# Design review of a minibinder against HrpB

The target was the ATP-dependent helicase HrpB from Methylobacterium.

Target sequence: MRDASAQELLLLSALQQCRIELAAARGDEAERAATRRDLEAARHREEALQLELVRERERTEAVRLVLQALLMSLWRFGLRRRLFRSRIARLGRETPDEGPQSARHPVLLAEARRVLGVMVRPDPEA

Starting binder sequence: MSKEERYREIFEENADFLEELVEYVNKKSPNARFALRPKEPGNPFARVLWQINPDGTEEPLYALEMDPADGGKLRAYNFELGEETVVEED

Computed backbone of the complex, before any changes:
């Protein structure tokens, strides 16, 4: 009876230690799962930043193309407005409607409107 | 009132317009900057548009020139293509 009681106390102690070890293992598993989620979130953030970087490069390229169209449309009396519009329209048609290159469209439109609004010159005399 | 002064004023108006657009673009483009600079010191009839990269390197993109001896005709040069392109025809 007393030996059985001592045996029970030893078994209860061992069971409690096993429960402690299982709780620690579950905590470690949860920590590894949280780390995995954090890594995946970081990969998604990196991918989004890389896409935005490509889009910013496309916006810069659109500005460069507008400057080129402007330079090719100047004459000594100012801007040849119909020629400039034609060049911008061609750039718009050549620019894809989807993907990162589509970031050019709003820039082409906005910058072309700015050029046309700033470069107001009287017609040369006929 | 000389023809040269008149051509200089016309060219400066075009250059001022380009400079205004360059300044606007530089505010909006964090990845690249542009600069309009004289082609040569003391040459009032030529400007070069430069691209300034984020790493600090600079590349010429286009030149705009006026020839006062040829009726003030505007000309452009595209450094990327390595050729002169006449902007204004007879």
């Amino acid at each position: 009876m007393r030996d059985a009681s001592a045996q029970e106390l030893l078994l209860l102690s061992a069971l409690q230690q096993c429960r402690i070890e299982l709780a620690a293992a579950r905590g470690d598993e949860a920590e590894r799962a949280a780390t995995r989620r954090d890594l995946e979130a970081a990969r998604h953030r990196e991918e989004a930043l890389q896409l935005e970087l490509v889009r910013e490069r496309e916006r810069t390229e659109a500005v460069r193309l507008v400057l080129q169209a402007l330079l090719m449309s100047l004459w000594r009396f100012g801007l040849r407005r119909r020629l400039f519009r034609s060049r911008i329209a061609r750039l718009g048609r050549e620019t894809p409607d989807e993907g990162p290159q589509s970031a050019r469209h709003p820039v082409l439109l906005a910058e072309a409107r700015r050029v046309l609004g700033v470069m107001v010159r009287p017609d040369p005399e006929a | 009132m000389s023809k040269e002064e008149r051509y200089r004023e016309i060219f400066e108006e075009n250059a001022d317009f380009l400079e205004e657009l360059v300044e606007y673009v530089n505010k909006k483009s964090p990845n690249a900057r542009f600069a309009l600079r004289p082609k040569e010191p003391g040459n009032p009839f030529a400007r070069v548009l430069w691209q300034i990269n984020p790493d600090g390197t600079e590349e010429p993109l286009y030149a705009l020139e006026m020839d006062p001896a040829d009726g003030g005709k505007l000309r452009a040069y595209n450094f990327e293509l390595g050729e002169e392109t006449v902007v204004e025809e007879d």

All structures and outcomes below were predicted by a structural model and, though plausible, have not been checked by experiment.

Mutant 1. Phe17Tyr/Ser29Tyr/Leu61Ile changed the binder's first helix, a loop and its third strand. The old residues had no assignable contacts, because the starting design lacked a reliable placement on the target. The mutant ranked far higher and became the working design. Tyr17 rested on target Met119 and Ile61 on target Arg64, while Tyr29 lay against target Val63, Val107 and Glu111 and hydrogen-bonded to the glutamate. A tyrosine offers both a ring and a hydroxyl, which probably suited that mixed patch, though no edit was tested alone.

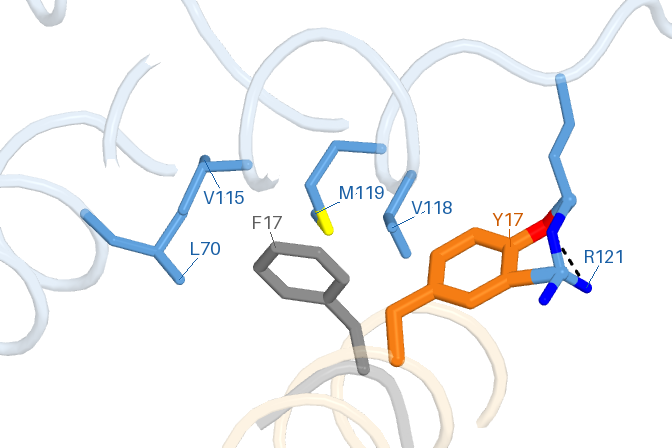
Phe17Tyr near target Leu70, Val115, Val118, Met119 and Arg121, with the old side chain gray, the new one orange and target residues blue. In every panel, a dashed line is a polar contact in that particular model; the discussion ignores those that don't recur across predictions.

Mutant 2. Tyr17Phe/Met66Phe reverted the tyrosine on target Met119 and replaced a third-strand methionine that grazed target Arg76. It ranked far lower, and the model could no longer place the binder with confidence. Either the lost hydroxyl or the rigid ring at 66 could have been responsible.

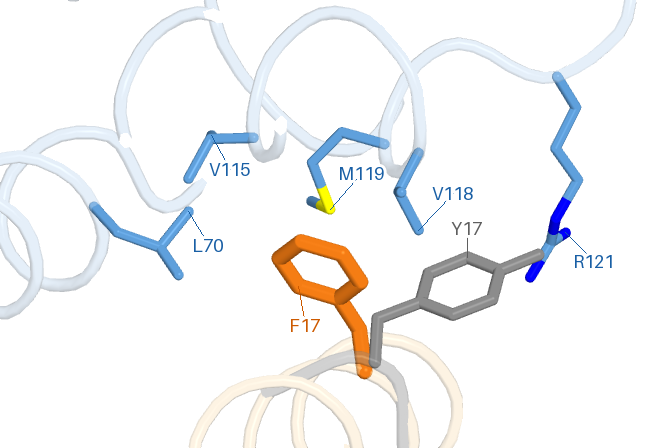
Tyr17Phe near target Val118, Met119 and Arg121.

Mutant 3. Glu20Ala/Ala32Gly/Leu64Met altered a helix residue brushing target Val118, a loop residue against target Thr60 and a third-strand residue against target Leu71. A much weaker binder was expected, with no dependable pose. Glycine may have loosened the loop, and flexible methionine may have fitted less snugly than leucine.

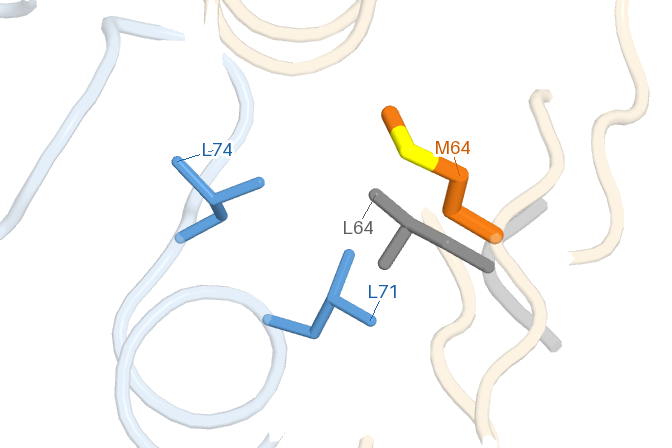
Leu64Met, laid onto the earlier design's pose, beside target Leu71 and Leu74.

Mutant 4. In Ala32Leu/Phe34Lys/Gln51Tyr/Leu64Gln, the first-strand Phe34 had covered target Val63, Arg64 and Leu67, and the second-strand Gln51 had skimmed target Thr60 and Arg64. Ala32 and Leu64 had met target Thr60 and Leu71, respectively. This combination ranked lower. Leu32 reached target Val63 as well, but Lys34 and Tyr51 held no lasting contact, Gln64 only grazed target Leu74, and contacts along the binder's helix shifted. Replacing two hydrophobic side chains with polar ones probably cost more than Leu32 added.

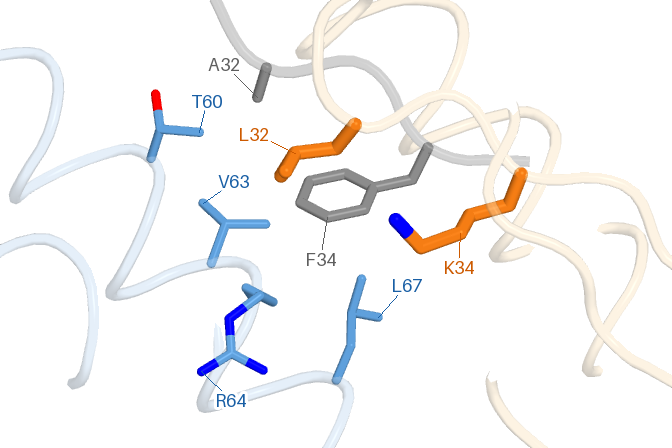
Phe34Lys and Ala32Leu beside target Thr60, Val63, Arg64 and Leu67.

Mutant 5. Tyr7Leu/Ala32Ser/Phe34Tyr replaced a helix tyrosine lightly touching target Arg76, the alanine on target Thr60 and the ring over target Val63, Arg64 and Leu67. The prediction was for a weaker binder. Leu7 lost contact and Ser32 barely reached the threonine, while Tyr34 kept all of the phenylalanine's partners. The new hydroxyls at 32 and 34 may have been poorly accommodated against largely nonpolar surface.

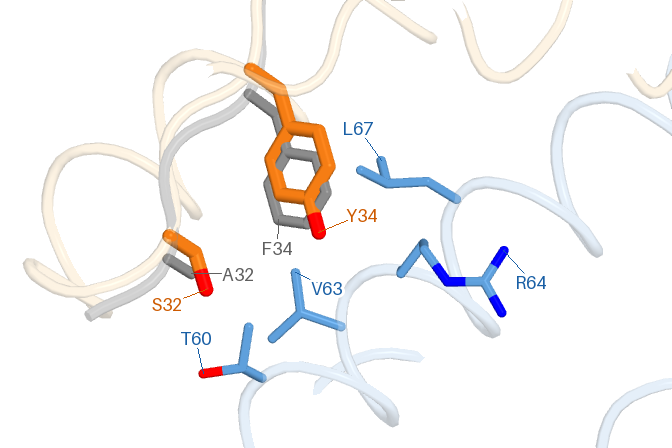
Phe34Tyr and Ala32Ser beside target Thr60, Val63, Arg64 and Leu67.

Mutant 6. Phe34Trp/Leu49Lys/Asp70Thr/Glu80Asp changed the same ring, a second-strand leucine on target Leu67 and Leu71, and two loop residues. Asp70 had no steady partner, whereas Glu80 formed a salt bridge with target Arg64. The mutant ranked far lower and had no settled placement. A charge facing two leucines was a likely cause, although the larger ring or shorter acid could also have contributed.

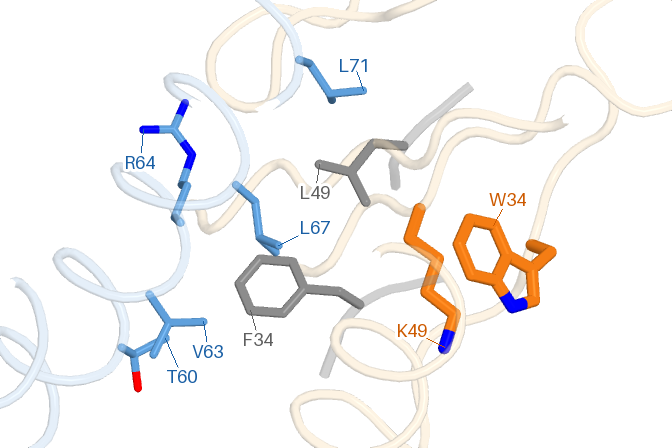
Phe34Trp and Leu49Lys, laid onto the earlier design's pose, near target Val63, Arg64, Leu67 and Leu71.

Mutant 7. Asn14Asp/Tyr17Glu put acids at helix positions that had rested on target Leu74 and Met119. The result was expected to be a much weaker binder, and its pose was uncertain. Despite the target's nearby arginines, both positions had nonpolar partners, where a carboxylate would probably shed water for little return.

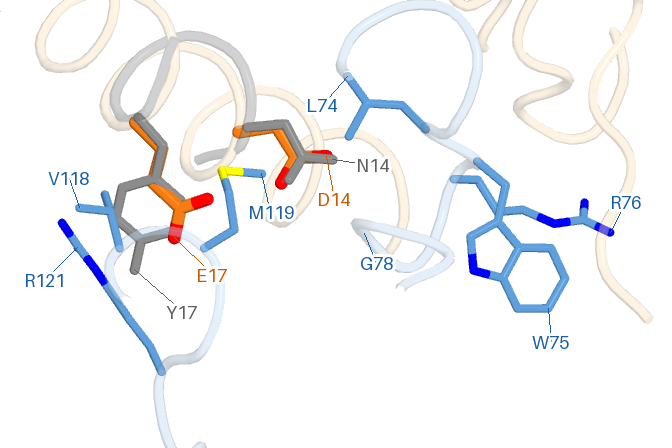
Tyr17Glu and Asn14Asp, laid onto the earlier design's pose, near target Leu74, Arg76, Met119 and Arg121.

Mutant 8. Tyr7Leu/Tyr29Pro/Leu74Met removed the tyrosine grazing target Arg76 and the one bonded to target Glu111. It also changed the binder's fourth-strand Leu74, which lay against target Leu74, Trp75 and Arg76. The ranking fell sharply. Leu7 and Pro29 had no stable partners, and Met74 kept only target Trp75. Losing both the packing and the hydrogen bond of Tyr29 plausibly did much of the damage.

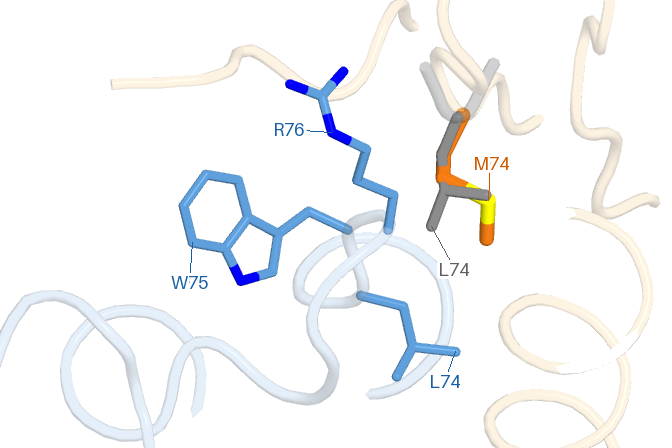
Binder Leu74Met beside target Leu74, Trp75 and Arg76.

Mutant 9. Ala32Asn/Leu49Lys/Asp70Ser replaced the alanine on target Thr60, the leucine on target Leu67 and Leu71, and an aspartate with no regular partner. It ranked far lower, with no trustworthy pose. This repeated the result of the other Lys49 mutant, suggesting that the leucine patch disfavored charge, though neither mutant isolated that edit.

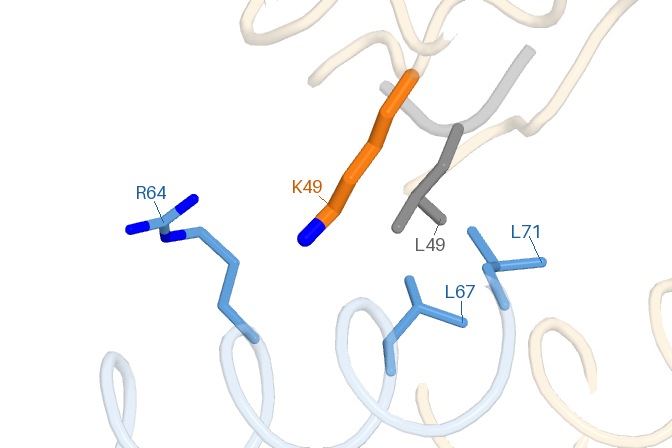
Leu49Lys near target Arg64, Leu67 and Leu71.

Mutant 10. Leu21Glu/Tyr24Trp/Val25Tyr/Tyr62Lys changed three helix residues and one in the third strand. Leu21 had contacted target Leu67, Arg114 and Val115; Tyr24, Val25 and Tyr62 had met target Arg114, Val63 and Leu71, respectively. Predicted binding was far weaker, and no clear pose emerged. Two charges facing hydrophobic surface, together with two bulkier rings, probably disrupted the fit.

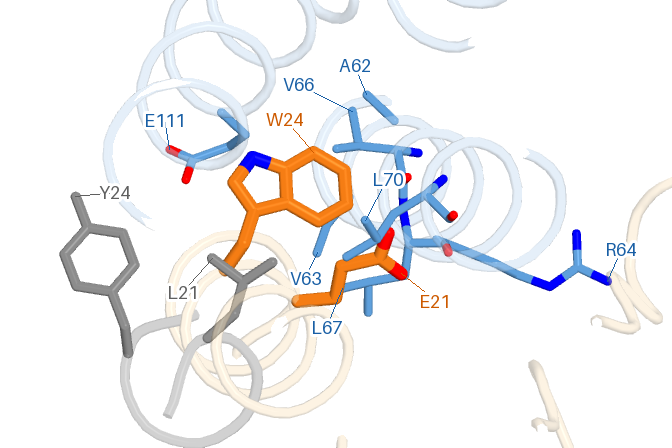
Leu21Glu and Tyr24Trp, laid onto the earlier design's pose, near target Val63, Leu67, Leu70 and Glu111.

Mutant 11. Ile10Gln/Leu21Ala altered two helix residues, the isoleucine against target Arg76 and the leucine against target Leu67, Arg114 and Val115. The pair ranked higher and was carried into the working design. Gln10 hydrogen-bonded to target Arg76 and lay against it and Phe77, while Ala21 only brushed target Leu67 and Leu70. Binder Asn14 gained hydrogen bonds to the backbone of target Trp75 and Arg76, and binder Val22 reached target Leu67. The amide probably suited the arginine, and the small, uncharged alanine may have let the helix reseat.

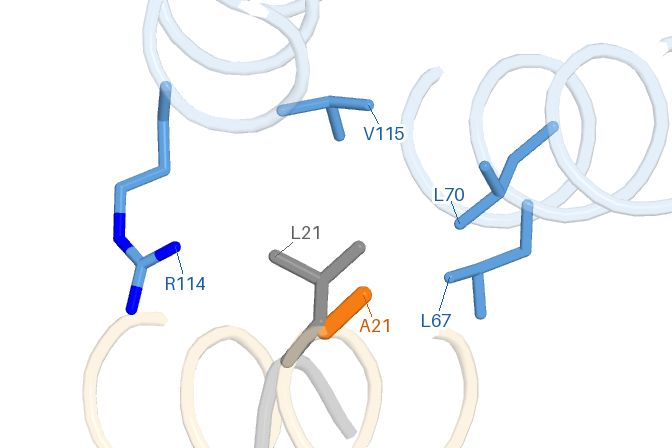
Leu21Ala near target Leu67, Leu70, Arg114 and Val115.

Mutant 12. Asn14Gly/Ile61Trp/Leu74Val removed an asparagine that touched target Leu74 and bonded to the backbone of target Trp75, Arg76 and Gly78. Ile61 had rested on target Arg64, and binder Leu74 on target Leu74 and Trp75. The mutant was expected to bind more weakly. Gly14 barely met the loop and Val74 kept only target Trp75. Trp61 spread onto target Leu67 and Gln68, but binder Val22 and Leu49 lost Leu67, and Phe34 lost target Val63. The large ring may have displaced its neighbors while the smaller residues left the loop poorly covered.

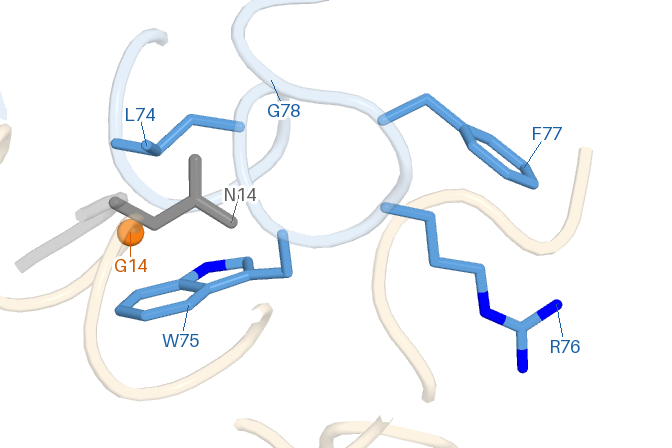
Asn14Gly beside target Leu74, Trp75, Arg76, Phe77 and Gly78.

Mutant 13. Tyr7Leu/Thr85Gly exchanged a tyrosine now packed against target Arg76 and a fifth-strand threonine skimming target Met72. The ranking was essentially unchanged, and the working design stayed as it was. Leu7 lost the arginine, Gly85 still skimmed the methionine, and the Asn14 bond to target Arg76 and the Val22 contact with target Leu67 disappeared. These contacts appeared dispensable, so Tyr7Leu was probably not the main cost in mutants 5 and 8.

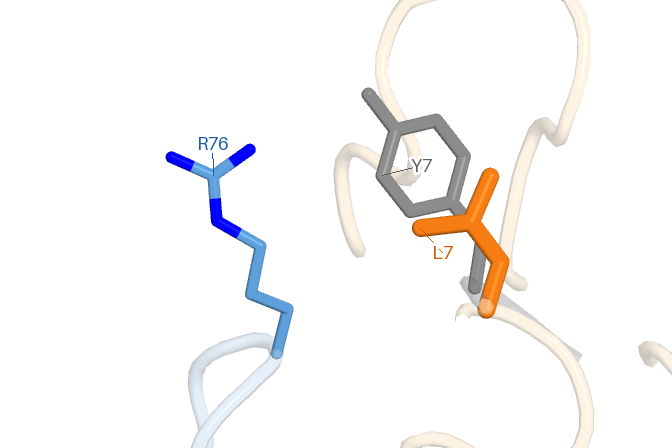
Tyr7Leu beside target Arg76.

Mutant 14. Arg6His/Ala32Phe replaced a helix arginine close to the like charge of target Arg76, and the alanine on target Thr60. It ranked far lower. His6 had no steady contact and Phe32 still met the threonine, while binder Gln10 lost target Phe77 and Val22 lost target Leu67. The ring may have been too bulky for this loop position, but the contacts did not explain so large a drop.

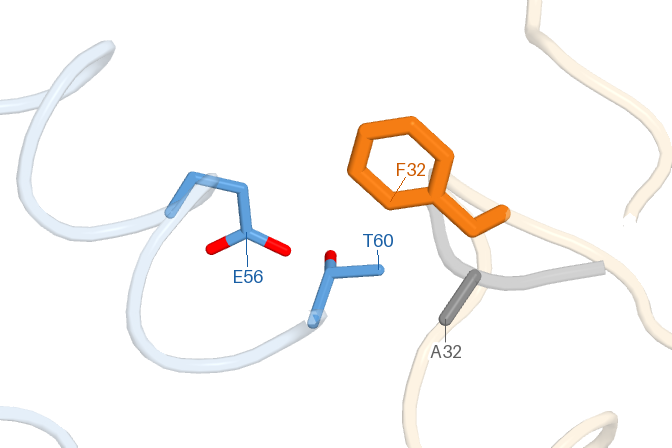
Ala32Phe near target Glu56 and Thr60.

Mutant 15. Tyr7Ala/Glu13His/Gly72Ala/Glu89Lys changed the tyrosine on target Arg76, a fourth-strand glycine grazing that arginine, and helix and loop glutamates without steady partners. A weaker binder was predicted. Ala72 still grazed the arginine, and the other three held no lasting contact. The contacts explained little, though removing two acids and adding a lysine may have been unfavorable near an arginine-rich surface.

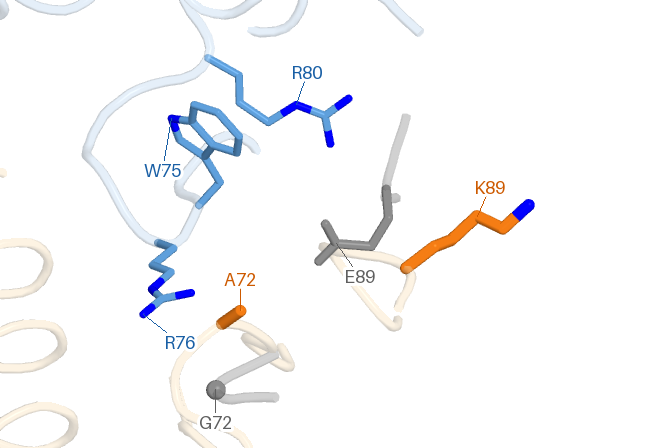
Glu89Lys and Gly72Ala near target Trp75, Arg76 and Arg80.

Mutant 16. Gly72Lys/Leu74Ala/Ala76Val/Glu80Gln altered the loop glutamate paired with target Arg64 and three fourth-strand residues. Gly72 had grazed target Arg76, Leu74 had covered target Leu74 and Trp75, and Ala76 had met target Met72. This mutant ranked lower. Val76 kept the methionine, but Ala74 barely reached target Trp75, Lys72 brushed target Trp75 and Arg76, and Gln80 made a hydrogen bond in place of the salt bridge. Thinner packing and poorer charge matching probably outweighed new contacts from binder Tyr17 and Glu89.

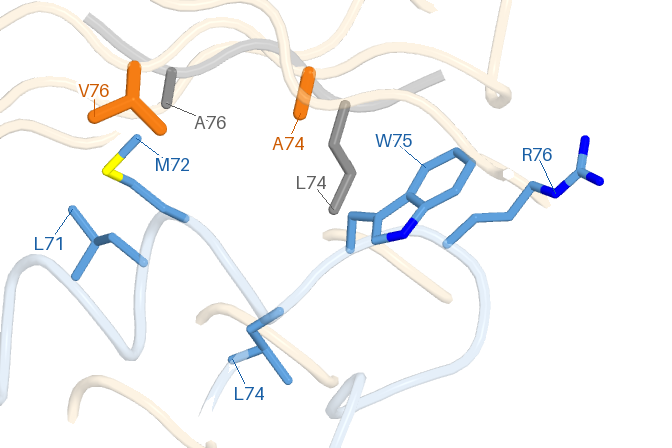
Binder Leu74Ala and Ala76Val near target Leu71, Met72, Leu74 and Trp75.

Mutant 17. Asn14Leu/Val25Leu/Tyr62Ile/Thr85Gly replaced the asparagine bonded to the target's loop backbone and the valine on target Val63. Tyr62 had touched target Leu71 and hydrogen-bonded to target Gln68, and Thr85 had skimmed target Met72. The mutant was expected to be a stronger binder and became the working design. Leu14 lay against target Arg76, Leu25 spanned target Val63, Leu67 and Glu111, and Ile62 covered target Gln68, Leu71 and Met72, while Gly85 made no lasting contact. Binder Leu49, Ile61 and Met66 gained contacts as Gln10, Val22 and Leu64 each lost one. Broader nonpolar packing apparently made up for the lost hydrogen bonds, though no single edit could be credited.

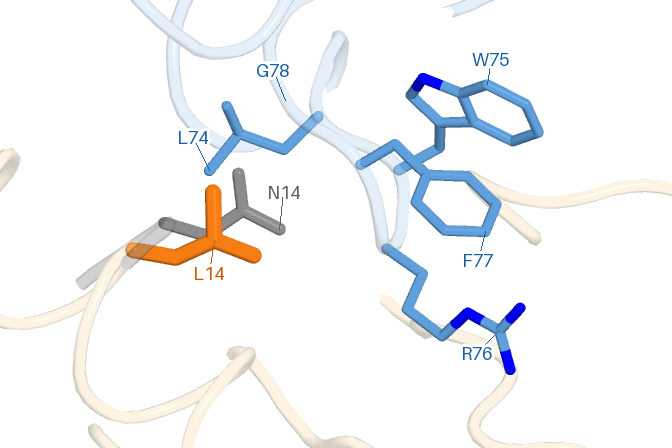
Asn14Leu beside target Leu74, Trp75, Arg76, Phe77 and Gly78.

The best design was mutant 17, which combined its edits with those of mutants 1 and 11. It ranked far higher than the start and had a confidently predicted interface.

Final binder sequence: MSKEERYREQFEELADYLEEAVEYLNKKYPNARFALRPKEPGNPFARVLWQINPDGTEEPIIALEMDPADGGKLRAYNFELGEEGVVEED

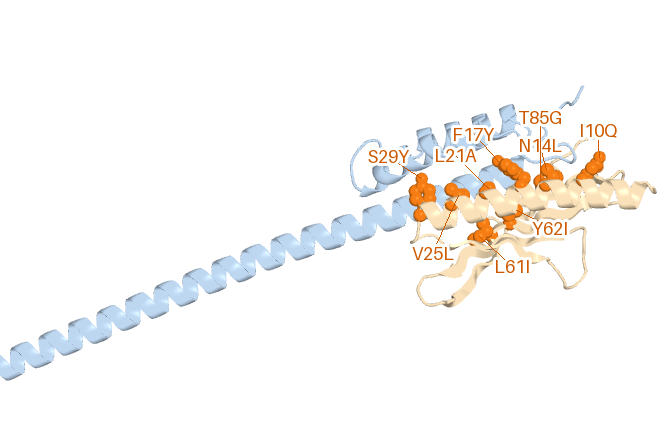
The final complex, with the target pale blue, the binder pale orange and side chains that differ from the start as orange spheres.

The predictions favored hydrophobic coverage of target Val63, Leu67, Leu70, Leu71 and Met72, supplied by binder Tyr17, Leu18, Leu25, Phe34, Leu49 and Ile62. Binder Leu74 and Val87 covered target Leu74 and Trp75. Around this core, the modelled interface paired polar groups with target charges: Tyr29 and Lys28 with target Glu111, Glu80 with target Arg64, Gln10 with target Arg76, and Glu13 with target Arg121. Position 14 accepted either a hydrogen-bonding amide or a leucine, alanine suited positions 21 and 32, and Tyr7 and Thr85 appeared replaceable.

The predictions disfavored mutants with charges at binder positions 14, 17, 21, 34, 49 or 62, or with larger rings at 25, 34 or 61. Every mutant that replaced binder Ala32, Phe34 or Leu74, or gave up Tyr17 or Tyr29, also ranked lower. Because edits always came in groups, these preferences were inferences from combinations.